An arginine near the end of a long, largely hydrophobic helix was the most distinctive residue of the site on the flagellar assembly protein FliH from Limnoglobus roseus. A second helix and a short strand near the amino terminus supplied most of the remaining surface.

Target sequence: MGRPNSTPATFRVSFSGRLSNAVSVSPNAPLPPFRRPTPVAPATPVIPIPQIPQNLSDTAIGRDMAADRKMIQTTLATIQAKVAELSRQQAANLDGLQNAAVELALTIAVQLLHREVSADEFPVEAMVRDMAAELVNDTPVTVWLNPDDLKLLERRLGGQRLLSGDDPKLVADDSLQRCECRVEGGNGSLVLSDPTRHLQEIRDDLLRNLADARTARTA

Starting design: DEAEEELRQTIEKVKERLHKVLPHLKEKLDKALDAALGILIFALRNFVNALNDNLQIDDATPFGVGSEVPLDDDLVLKVETGENEITFTVKPVS

Computed backbone of the complex, before any changes:
Amino acid sequence: MGRPNSTPATFRVSFSGRLSNAVSVSPNAPLPPFRRPTPVAPATPVIPIPQIPQNLSDTAIGRDMAADRKMIQTTLATIQAKVAELSRQQAANLDGLQNAAVELALTIAVQLLHREVSADEFPVEAMVRDMAAELVNDTPVTVWLNPDDLKLLERRLGGQRLLSGDDPKLVADDSLQRCECRVEGGNGSLVLSDPTRHLQEIRDDLLRNLADARTARTA
Amino acid sequence: DEAEEELRQTIEKVKERLHKVLPHLKEKLDKALDAALGILIFALRNFVNALNDNLQIDDATPFGVGSEVPLDDDLVLKVETGENEITFTVKPVS
């Protein structure tokens, strides 16, 4: 009886600023509408800020109009500063969500793999064939597998040949984990399969690519 | 809009890499990652909506505490939010 993978995987994404009101999340729920901040135009209409003509500014009406214009100018500058800050916060939150997308995707992949292994559904025969095909200018002689994977492989083969040529010697190796495979060729070539390490390398590579893309934007 | 496209592109790049390593899980991965993308877009939109309502921002969480979203028959994604963070947990269906 296989043991399901019961270990949850958790990661956090940090944001600048506060998140909105709580809502229930469902794959079937409609996405909230995207609301753009106002004003969005980078060519905010340049209100030519007409200064009140000097002859008007010396009257009571002119003083009131000058104060109103200064208040409008200050308010516009404040709005422009808030828009710039919100744009910066949006960029930082997108960066965090992109990293979360990579982390979440790889976490899901690892969990699906672990559950497949626990159910004895991992295609061990395909893994061995693929690794044998990676030997360049060499013929597979010995294959090392985790003892449980070797039993699974033998059960699935049911006496059939693994490779189109001569089959390699199959050896149990307690030091290999499930889903790991080592193939040695007759000329001494060695190929190792480690899907978990491959997933980690994909994670690290994609995260580095995102970081490099951010640096190129800012440079 | 451009930000949502960048999230979608990120998920597609991950799908491409994962399909090569785990081709036998392609359908389960695609289904689960599309669900995850929807949740990520939902999180992005809630942040933008909170900014658009910025004079009335409160301490409430955008996803509700303890929300669980099914990824496939065997896995759920639990989403928990704090003041300035989101916690994602991938766990088996209970």
């Amino acid at each position: 009886m296989g043991r399901p993978n019961s270990t949850p995987a958790t990661f956090r994404v940090s944001f600048s600023g506060r998140l909105s009101n709580a809502v229930s999340v469902s794959p079937n729920a409609p996405l909230p509408p995207f609301r753009r901040p106002t004003p969005v135009a980078p060519a905010t209409p340049v209100i030519p800020i007409p200064q009140i003509p000097q002859n008007l500014s010396d009257t009571a009406i002119g003083r009131d109009m000058a104060a109103d214009r200064k208040m409008i100018q200050t308010t516009l500058a404040t709005i422009q500063a808030k828009v710039a800050e919100l744009s910066r916060q949006q960029a930082a939150n997108l960066d965090g969500l992109q990293n979360a997308a990579v982390e979440l995707a790889l976490t899901i992949a690892v969990q699906l793999l672990h559950r497949e292994v626990s159910a004895d559904e991992f295609p061990v025969e395909a893994m061995v064939r693929d690794m044998a095909a990676e030997l360049v200018n060499d013929t597979p002689v010995t294959v090392w597998l985790n003892p449980d994977d070797l039993k699974l492989l033998e059960r699935r083969l049911g006496g059939q040949r693994l490779l189109s040529g001569d089959d390699p010697k199959l050896v149990a190796d307690d030091s290999l984990q499930r889903c790991e495979c080592r193939v040695e060729g007759g000329n001494g070539s060695l190929v190792l399969s480690d899907p978990t390490r491959h997933l980690q390398e994909i994670r690290d590579d994609l995260l580095r690519n995102l970081a490099d893309a951010r640096t190129a934007r800012t440079a | 809009d451009e930000a949502e496209e960048e999230l979608r592109q990120t998920i597609e790049k991950v799908k491409e890499r994962l399909h090569k390593v785990l081709p036998h899980l392609k359908e389960k991965l695609d289904k689960a990652l599309d669900a995850a993308l929807g949740i990520l877009i939902f999180a992005l939109r809630n942040f933008v909506n909170a900014l658009n309502d910025n004079l009335q921002i409160d301490d409430a969480t955008p996803f509700g505490v303890g929300s669980e979203v099914p990824l496939d028959d065997d896995l759920v994604l639990k989403v928990e939010t704090g003041e300035n963070e989101i916690t994602f947990t991938v766990k088996p269906v209970s």

The 94-residue minibinder laid two helices against the target's helices, paired its third strand with the target's strand, and formed a salt bridge from its D74 to that arginine, target R115. All structures and binding changes described here were computed from modelled interfaces rather than measured. Each step was made on, and compared with, the best design so far, termed the reference; replacements always denote binder residues.

The predicted outcome of the first step, E6->N with L77->F, was a large loss of binding. E6 had rested against target L94, whereas the shorter asparagine only grazed target Q98. F77 still met target L104, but the binder shifted, and its first helix lost contacts with target L94 and A101 and a hydrogen bond to Q98. This loosening may explain the loss, although neither replacement could be blamed alone.

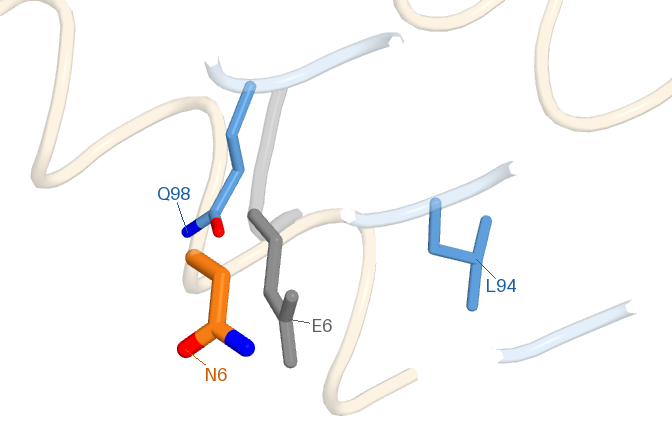
E6->N beside target L94 and Q98, with the old side chain in gray, the new one in orange and target residues in blue. In every panel, a dashed line is a polar contact in that particular model; the discussion ignores those that don't recur across predictions.

A60->V with E68->D appeared inconsequential for predicted binding. The valine gave up the alanine's contact with target N21, and the aspartate no longer brushed target V25. These peripheral loop contacts seemed dispensable, and the starting design remained the reference.

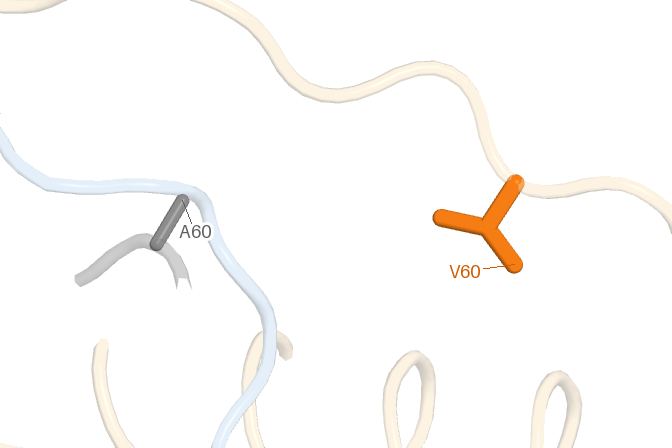
A60->V, with the old binder laid onto the new pose and no target residue near enough to be drawn.

L29->Q, F42->L, L44->M and R45->I rendered the modelled binder far less potent. L29 had covered target A109 and L112, while the polar glutamine, less suited to that hydrophobic patch, reached only L112. M44 stayed on target L97, and L42 and I45 added contacts with target V25 and P32, respectively. As in the first step, binder L7 left target L94 and binder T10 lost its hydrogen bond to Q98, again suggesting a poorly seated first helix.

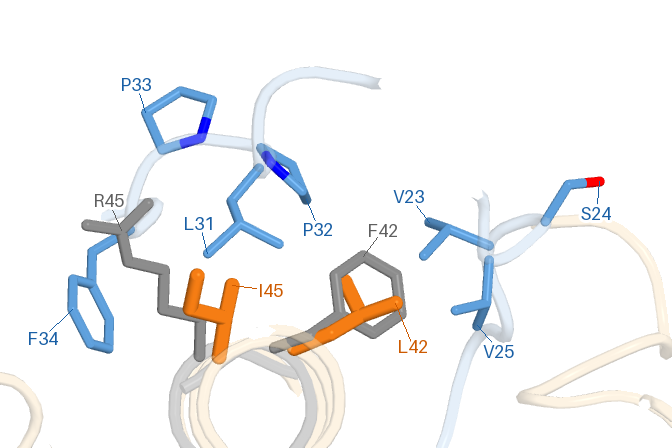
F42->L and R45->I beside target V23 to V25 and L31 to F34.

The outcome of E6->K, F47->L, V48->K and E85->S was a predicted gain in binding. F47 had lain against the polar target residues Q89 and N93; leucine kept N93 and reached the hydrophobic F15 and L97, plausibly a better match, while binder A43 also met L97. K6 stayed on target L94, K48 only skimmed Q90, and S85 exchanged a salt bridge to R12 for a hydrogen bond and packing. The credit could not be divided, and all four replacements entered the new reference.

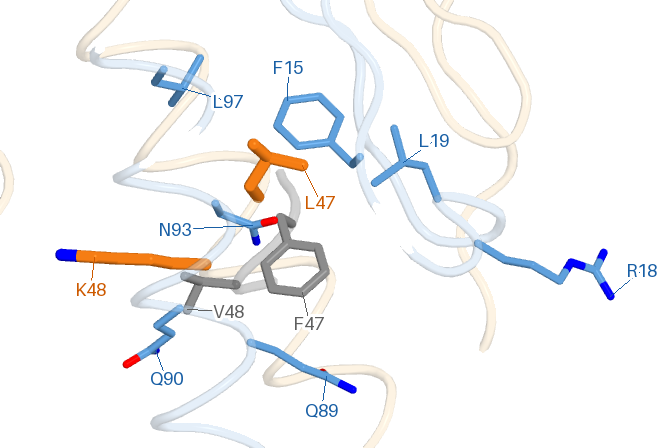
F47->L and V48->K among target F15, R18, L19, Q89, Q90, N93 and L97.

G64->S with F88->L appeared neutral for computed binding and was not retained. Position 64 made no lasting contact in either form. L88 lost the ring's packing on target F11 and V13 but preserved the backbone hydrogen bond to F11, suggesting that strand pairing mattered more here than the aromatic side chain.

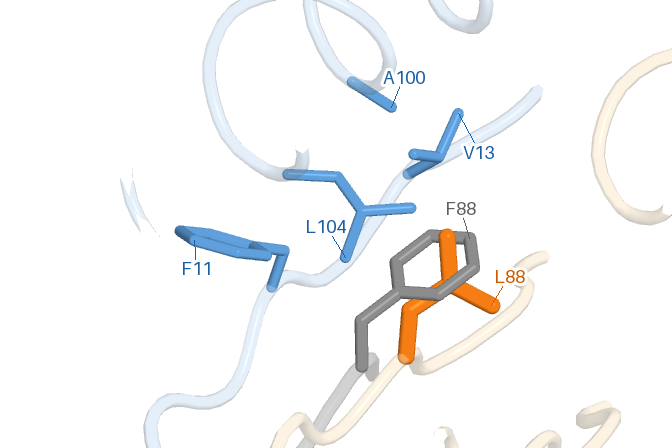
F88->L near target F11, V13, A100 and L104.

V79->A with V90->S left the binder neither more nor less potent in the prediction. Position 79 stayed away from the target. Serine surrendered the valine's packing on target T107, I108 and Q111, but kept the backbone pairing with A9 and added another hydrogen bond to that backbone. This polar contact may have offset the lost hydrophobic ones.

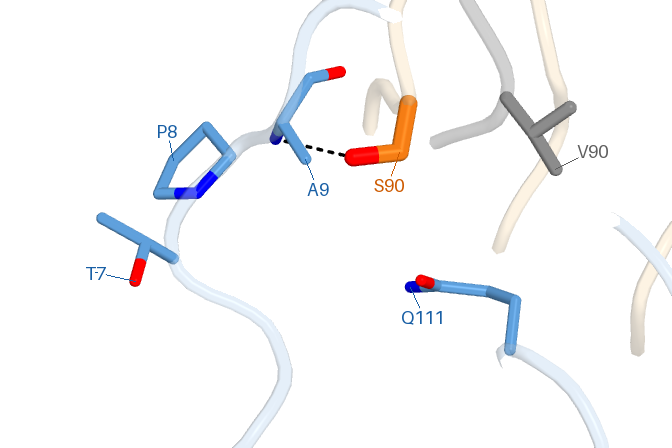
V90->S near target T7, P8, A9 and Q111, with the old binder laid onto the new pose.

The computed outcome of L18->V, L44->Y, L51->M and I57->L was no real change in binding. V18 touched target L199 instead of A109, and L57 picked up A22. Y44 remained on target L97, and M51 reproduced the leucine's contacts with L86, Q89 and Q90. The second helix thus seemed to accept other large, mostly nonpolar side chains at these two positions.

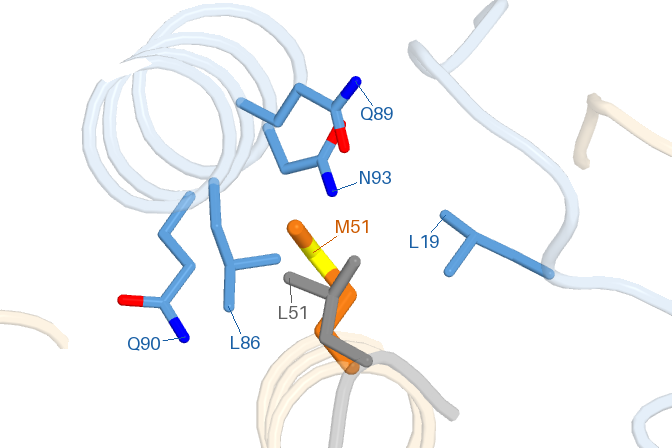
L51->M among target L19, L86, Q89, Q90 and N93.

L44->F, L47->I, L51->H and S85->M appeared to have little bearing on predicted binding. F44 spanned target L94 as well as L97, and I47 traded L97 for L19. The more polar H51 lost all steady contact, while M85 lay against target R12 without the serine's hydrogen bond. Either the gains balanced the losses, or these contacts contributed little.

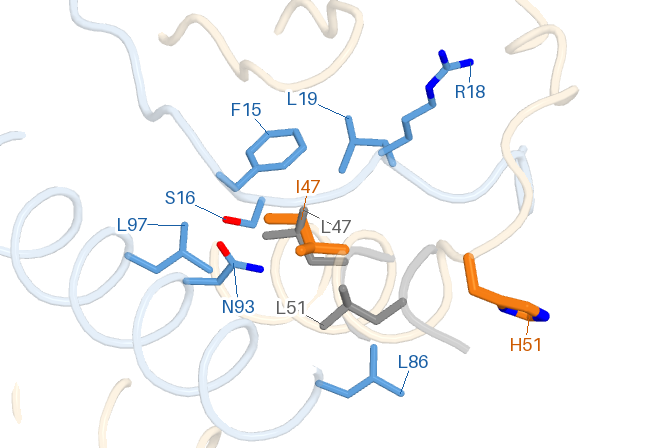
L51->H and L47->I near target F15, S16, R18, L19, L86, N93 and L97.

L33->F, N46->Q, L47->M and D53->N made the modelled binder no more or less potent. F33 covered target A105 and I108 as leucine had, and the flexible M47 added V13 to the existing contacts with F15, N93 and L97. Q46 scarcely reached target L19, and position 53 had no steady partner before or after. Position 47 had now accommodated leucine, isoleucine and methionine.

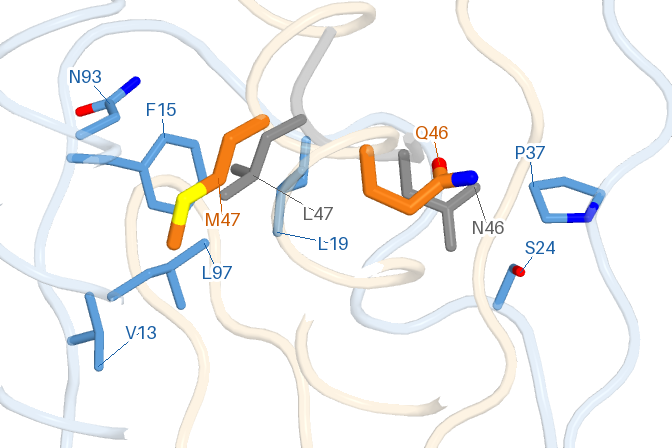
L47->M and N46->Q near target V13, F15, L19, S24, P37, N93 and L97.

The predicted outcome of L29->I, F42->I, N52->K and V69->L was essentially unchanged binding. I29 left target A109 and only grazed L112, and the other three new side chains made no stable contact. Reduced packing at position 29 was therefore tolerable, so the lost A109 contact alone was unlikely to account for the earlier result with glutamine.

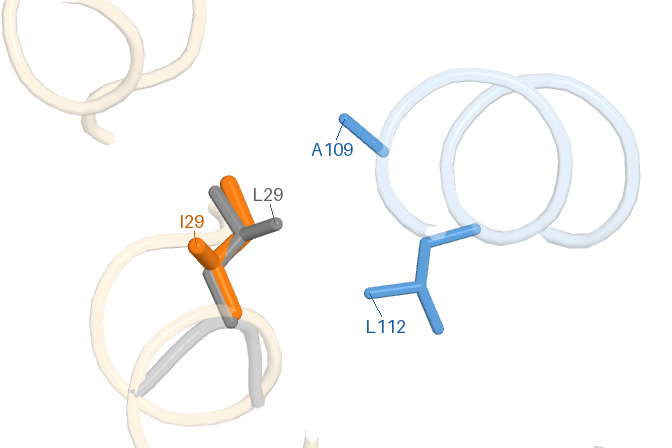
L29->I beside target A109 and L112.

A3->V with A32->G appeared detrimental to predicted binding. Both positions kept their contacts, V3 with target L94 and G32 faintly with I108, yet the binder shifted, separating its K6 from L94 and its A43 and L47 from L97. Valine and glycine both favor helices less than alanine does, which may have unsettled the binder, but the contacts did not identify a cause.

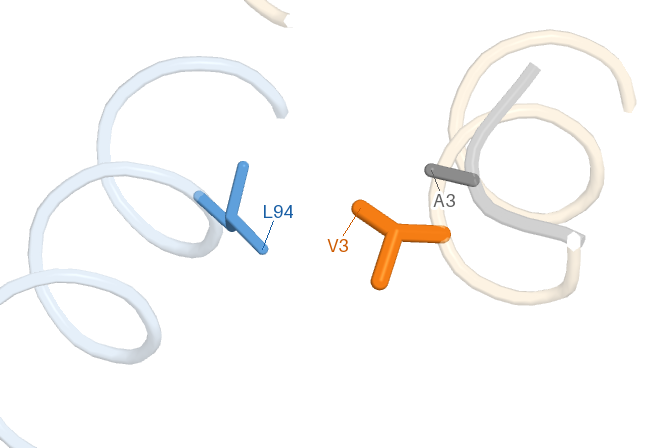
A3->V against target L94.

A50->M, I57->L, D59->G and F63->W rendered the binder about as potent as the reference in the model. None of the original residues had held a steady contact. M50 now reached target L19, N21 and A22, and W63 met V25, while L57 and G59 stayed clear. Extra packing on this stretch of the target brought no evident benefit.

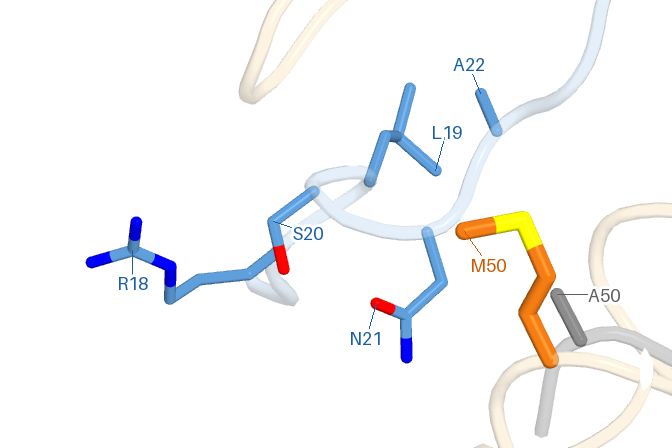
A50->M beside target R18 to A22.

The outcome of L25->I with D74->S was no appreciable change in computed binding. I25 kept target L112 but lost E116. S74 still lay against target R115, although a neutral side chain could not maintain the salt bridge. That charge pair, conspicuous as it was, seemed not to be essential.

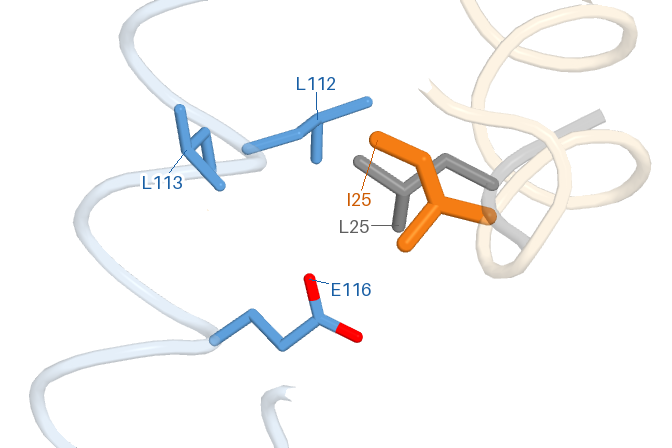
L25->I near target L112, L113 and E116.

T10->I, L25->V, L71->R and I86->K appeared harmful to predicted binding. I10 replaced the hydrogen bond to target Q98 with packing on Q98 and L210, and V25 retained E116 but lost L112. R71 abandoned target I108, while K86 lost both the packing on F15 and the backbone pairing with V13. The binder adopted a different pose, conceivably because two charges had been placed against hydrophobic surface, though no replacement was tested alone.

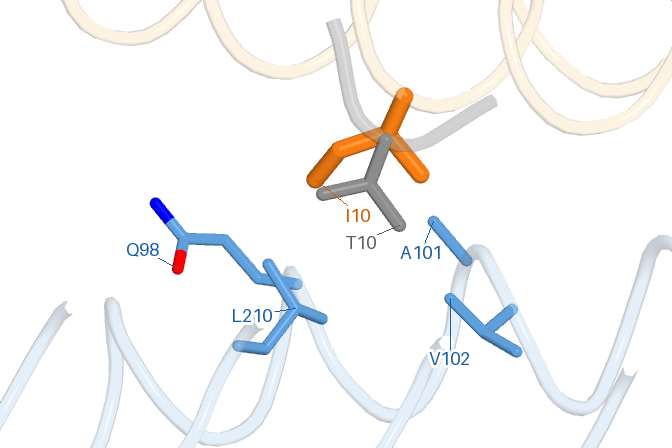
T10->I among target Q98, A101, V102 and L210.

R17->K, L40->W, Q56->N and G64->A rendered the binder much less potent, according to the prediction. K17 stayed on target I202 but lost the salt bridge to D205, and positions 56 and 64 remained out of contact. W40 reached target L104 in addition to A101, while the binder shifted and its L7, L33 and A36 lost L94, I108 and L104, respectively. The bulky indole may have wedged the helices apart, an effect inseparable here from the lost charge pair.

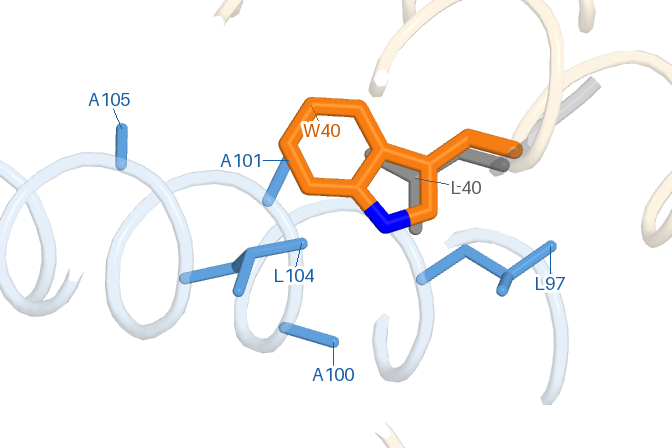
L40->W among target L97, A100, A101, L104 and A105.

The modelled outcome of A3->E, Q56->E, V79->A and E80->T was no real change in binding. E3 rested on target L94 as alanine had, and the other positions made no steady contact before or after. Position 3 could evidently hold a longer, charged side chain, so size alone was unlikely to explain the result with valine.

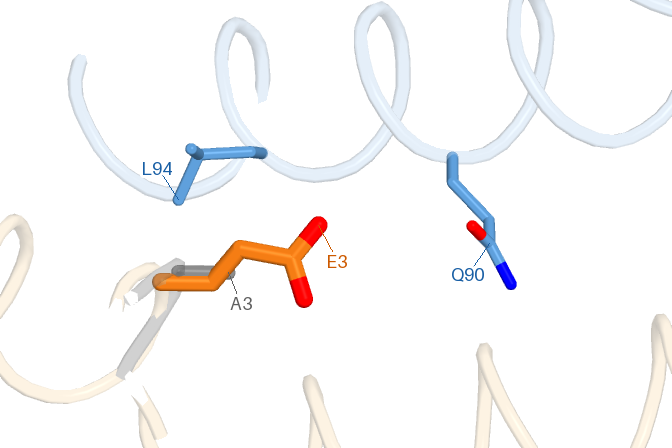
A3->E beside target Q90 and L94.

N52->V with L77->H appeared beneficial to predicted binding, and both replacements were carried forward. V52 lost the asparagine's slight touch on target L86, and H77 lay against L104 as leucine had. Binder L40 and F88 both gained contact with target A100, hinting at closer seating on the long helix, but the replaced residues' own contacts did not explain the gain. Phenylalanine had also met L104 from position 77, in a much poorer design, so that contact alone was not decisive.

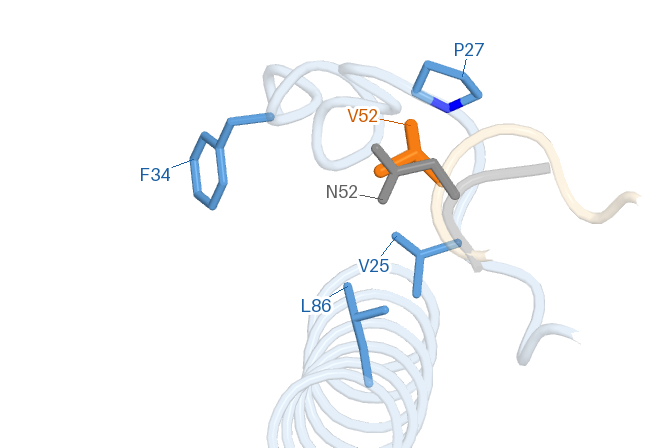
N52->V near target V25, P27, F34 and L86.

This design was the best overall. It carried E6->K, F47->L, V48->K, N52->V, L77->H and E85->S, had a confidently modelled interface, and was predicted to bind better than the starting design.

Final design: DEAEEKLRQTIEKVKERLHKVLPHLKEKLDKALDAALGILIFALRNLKNALVDNLQIDDATPFGVGSEVPLDDDLVHKVETGENSITFTVKPVS

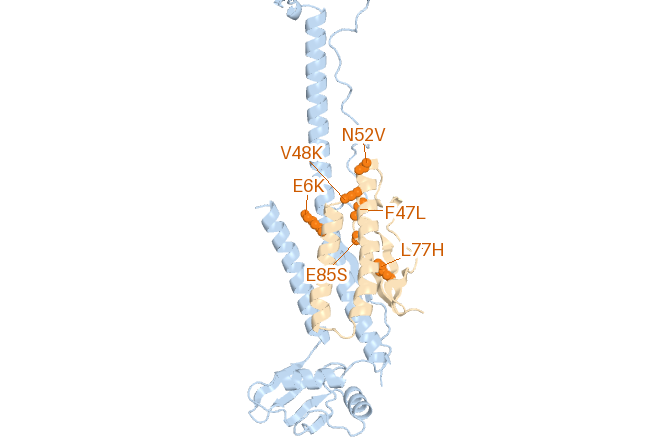
The whole final complex, with the target in pale blue, the binder in pale orange and side chains that differ from the start as orange spheres.

Taken together, the predictions favored a binder that covered the target's long helix from L94 to L112 with moderately sized hydrophobic side chains, notably binder L7, I11, L33, L40 and L71. They favored an aliphatic residue at binder position 47, near target N93 and L97, and accepted histidine at 77 against target L104. The best designs also retained the hydrogen bond from binder T10 to target Q98, the salt bridge from binder R17 to target D205, and backbone pairing of binder positions 86, 88 and 90 with target V13, F11 and A9. The side chains at 88 and 90 were more forgiving, as were the salt bridges to target R12 and R115.

Disfavored designs were those that displaced the binder or loosened its first helix. They included charges at binder positions 71 and 86, tryptophan at 40, glutamine at 29, glycine at 32, and asparagine at 6 with phenylalanine at 77. Because every step combined several replacements, these are patterns to avoid rather than established effects of single residues.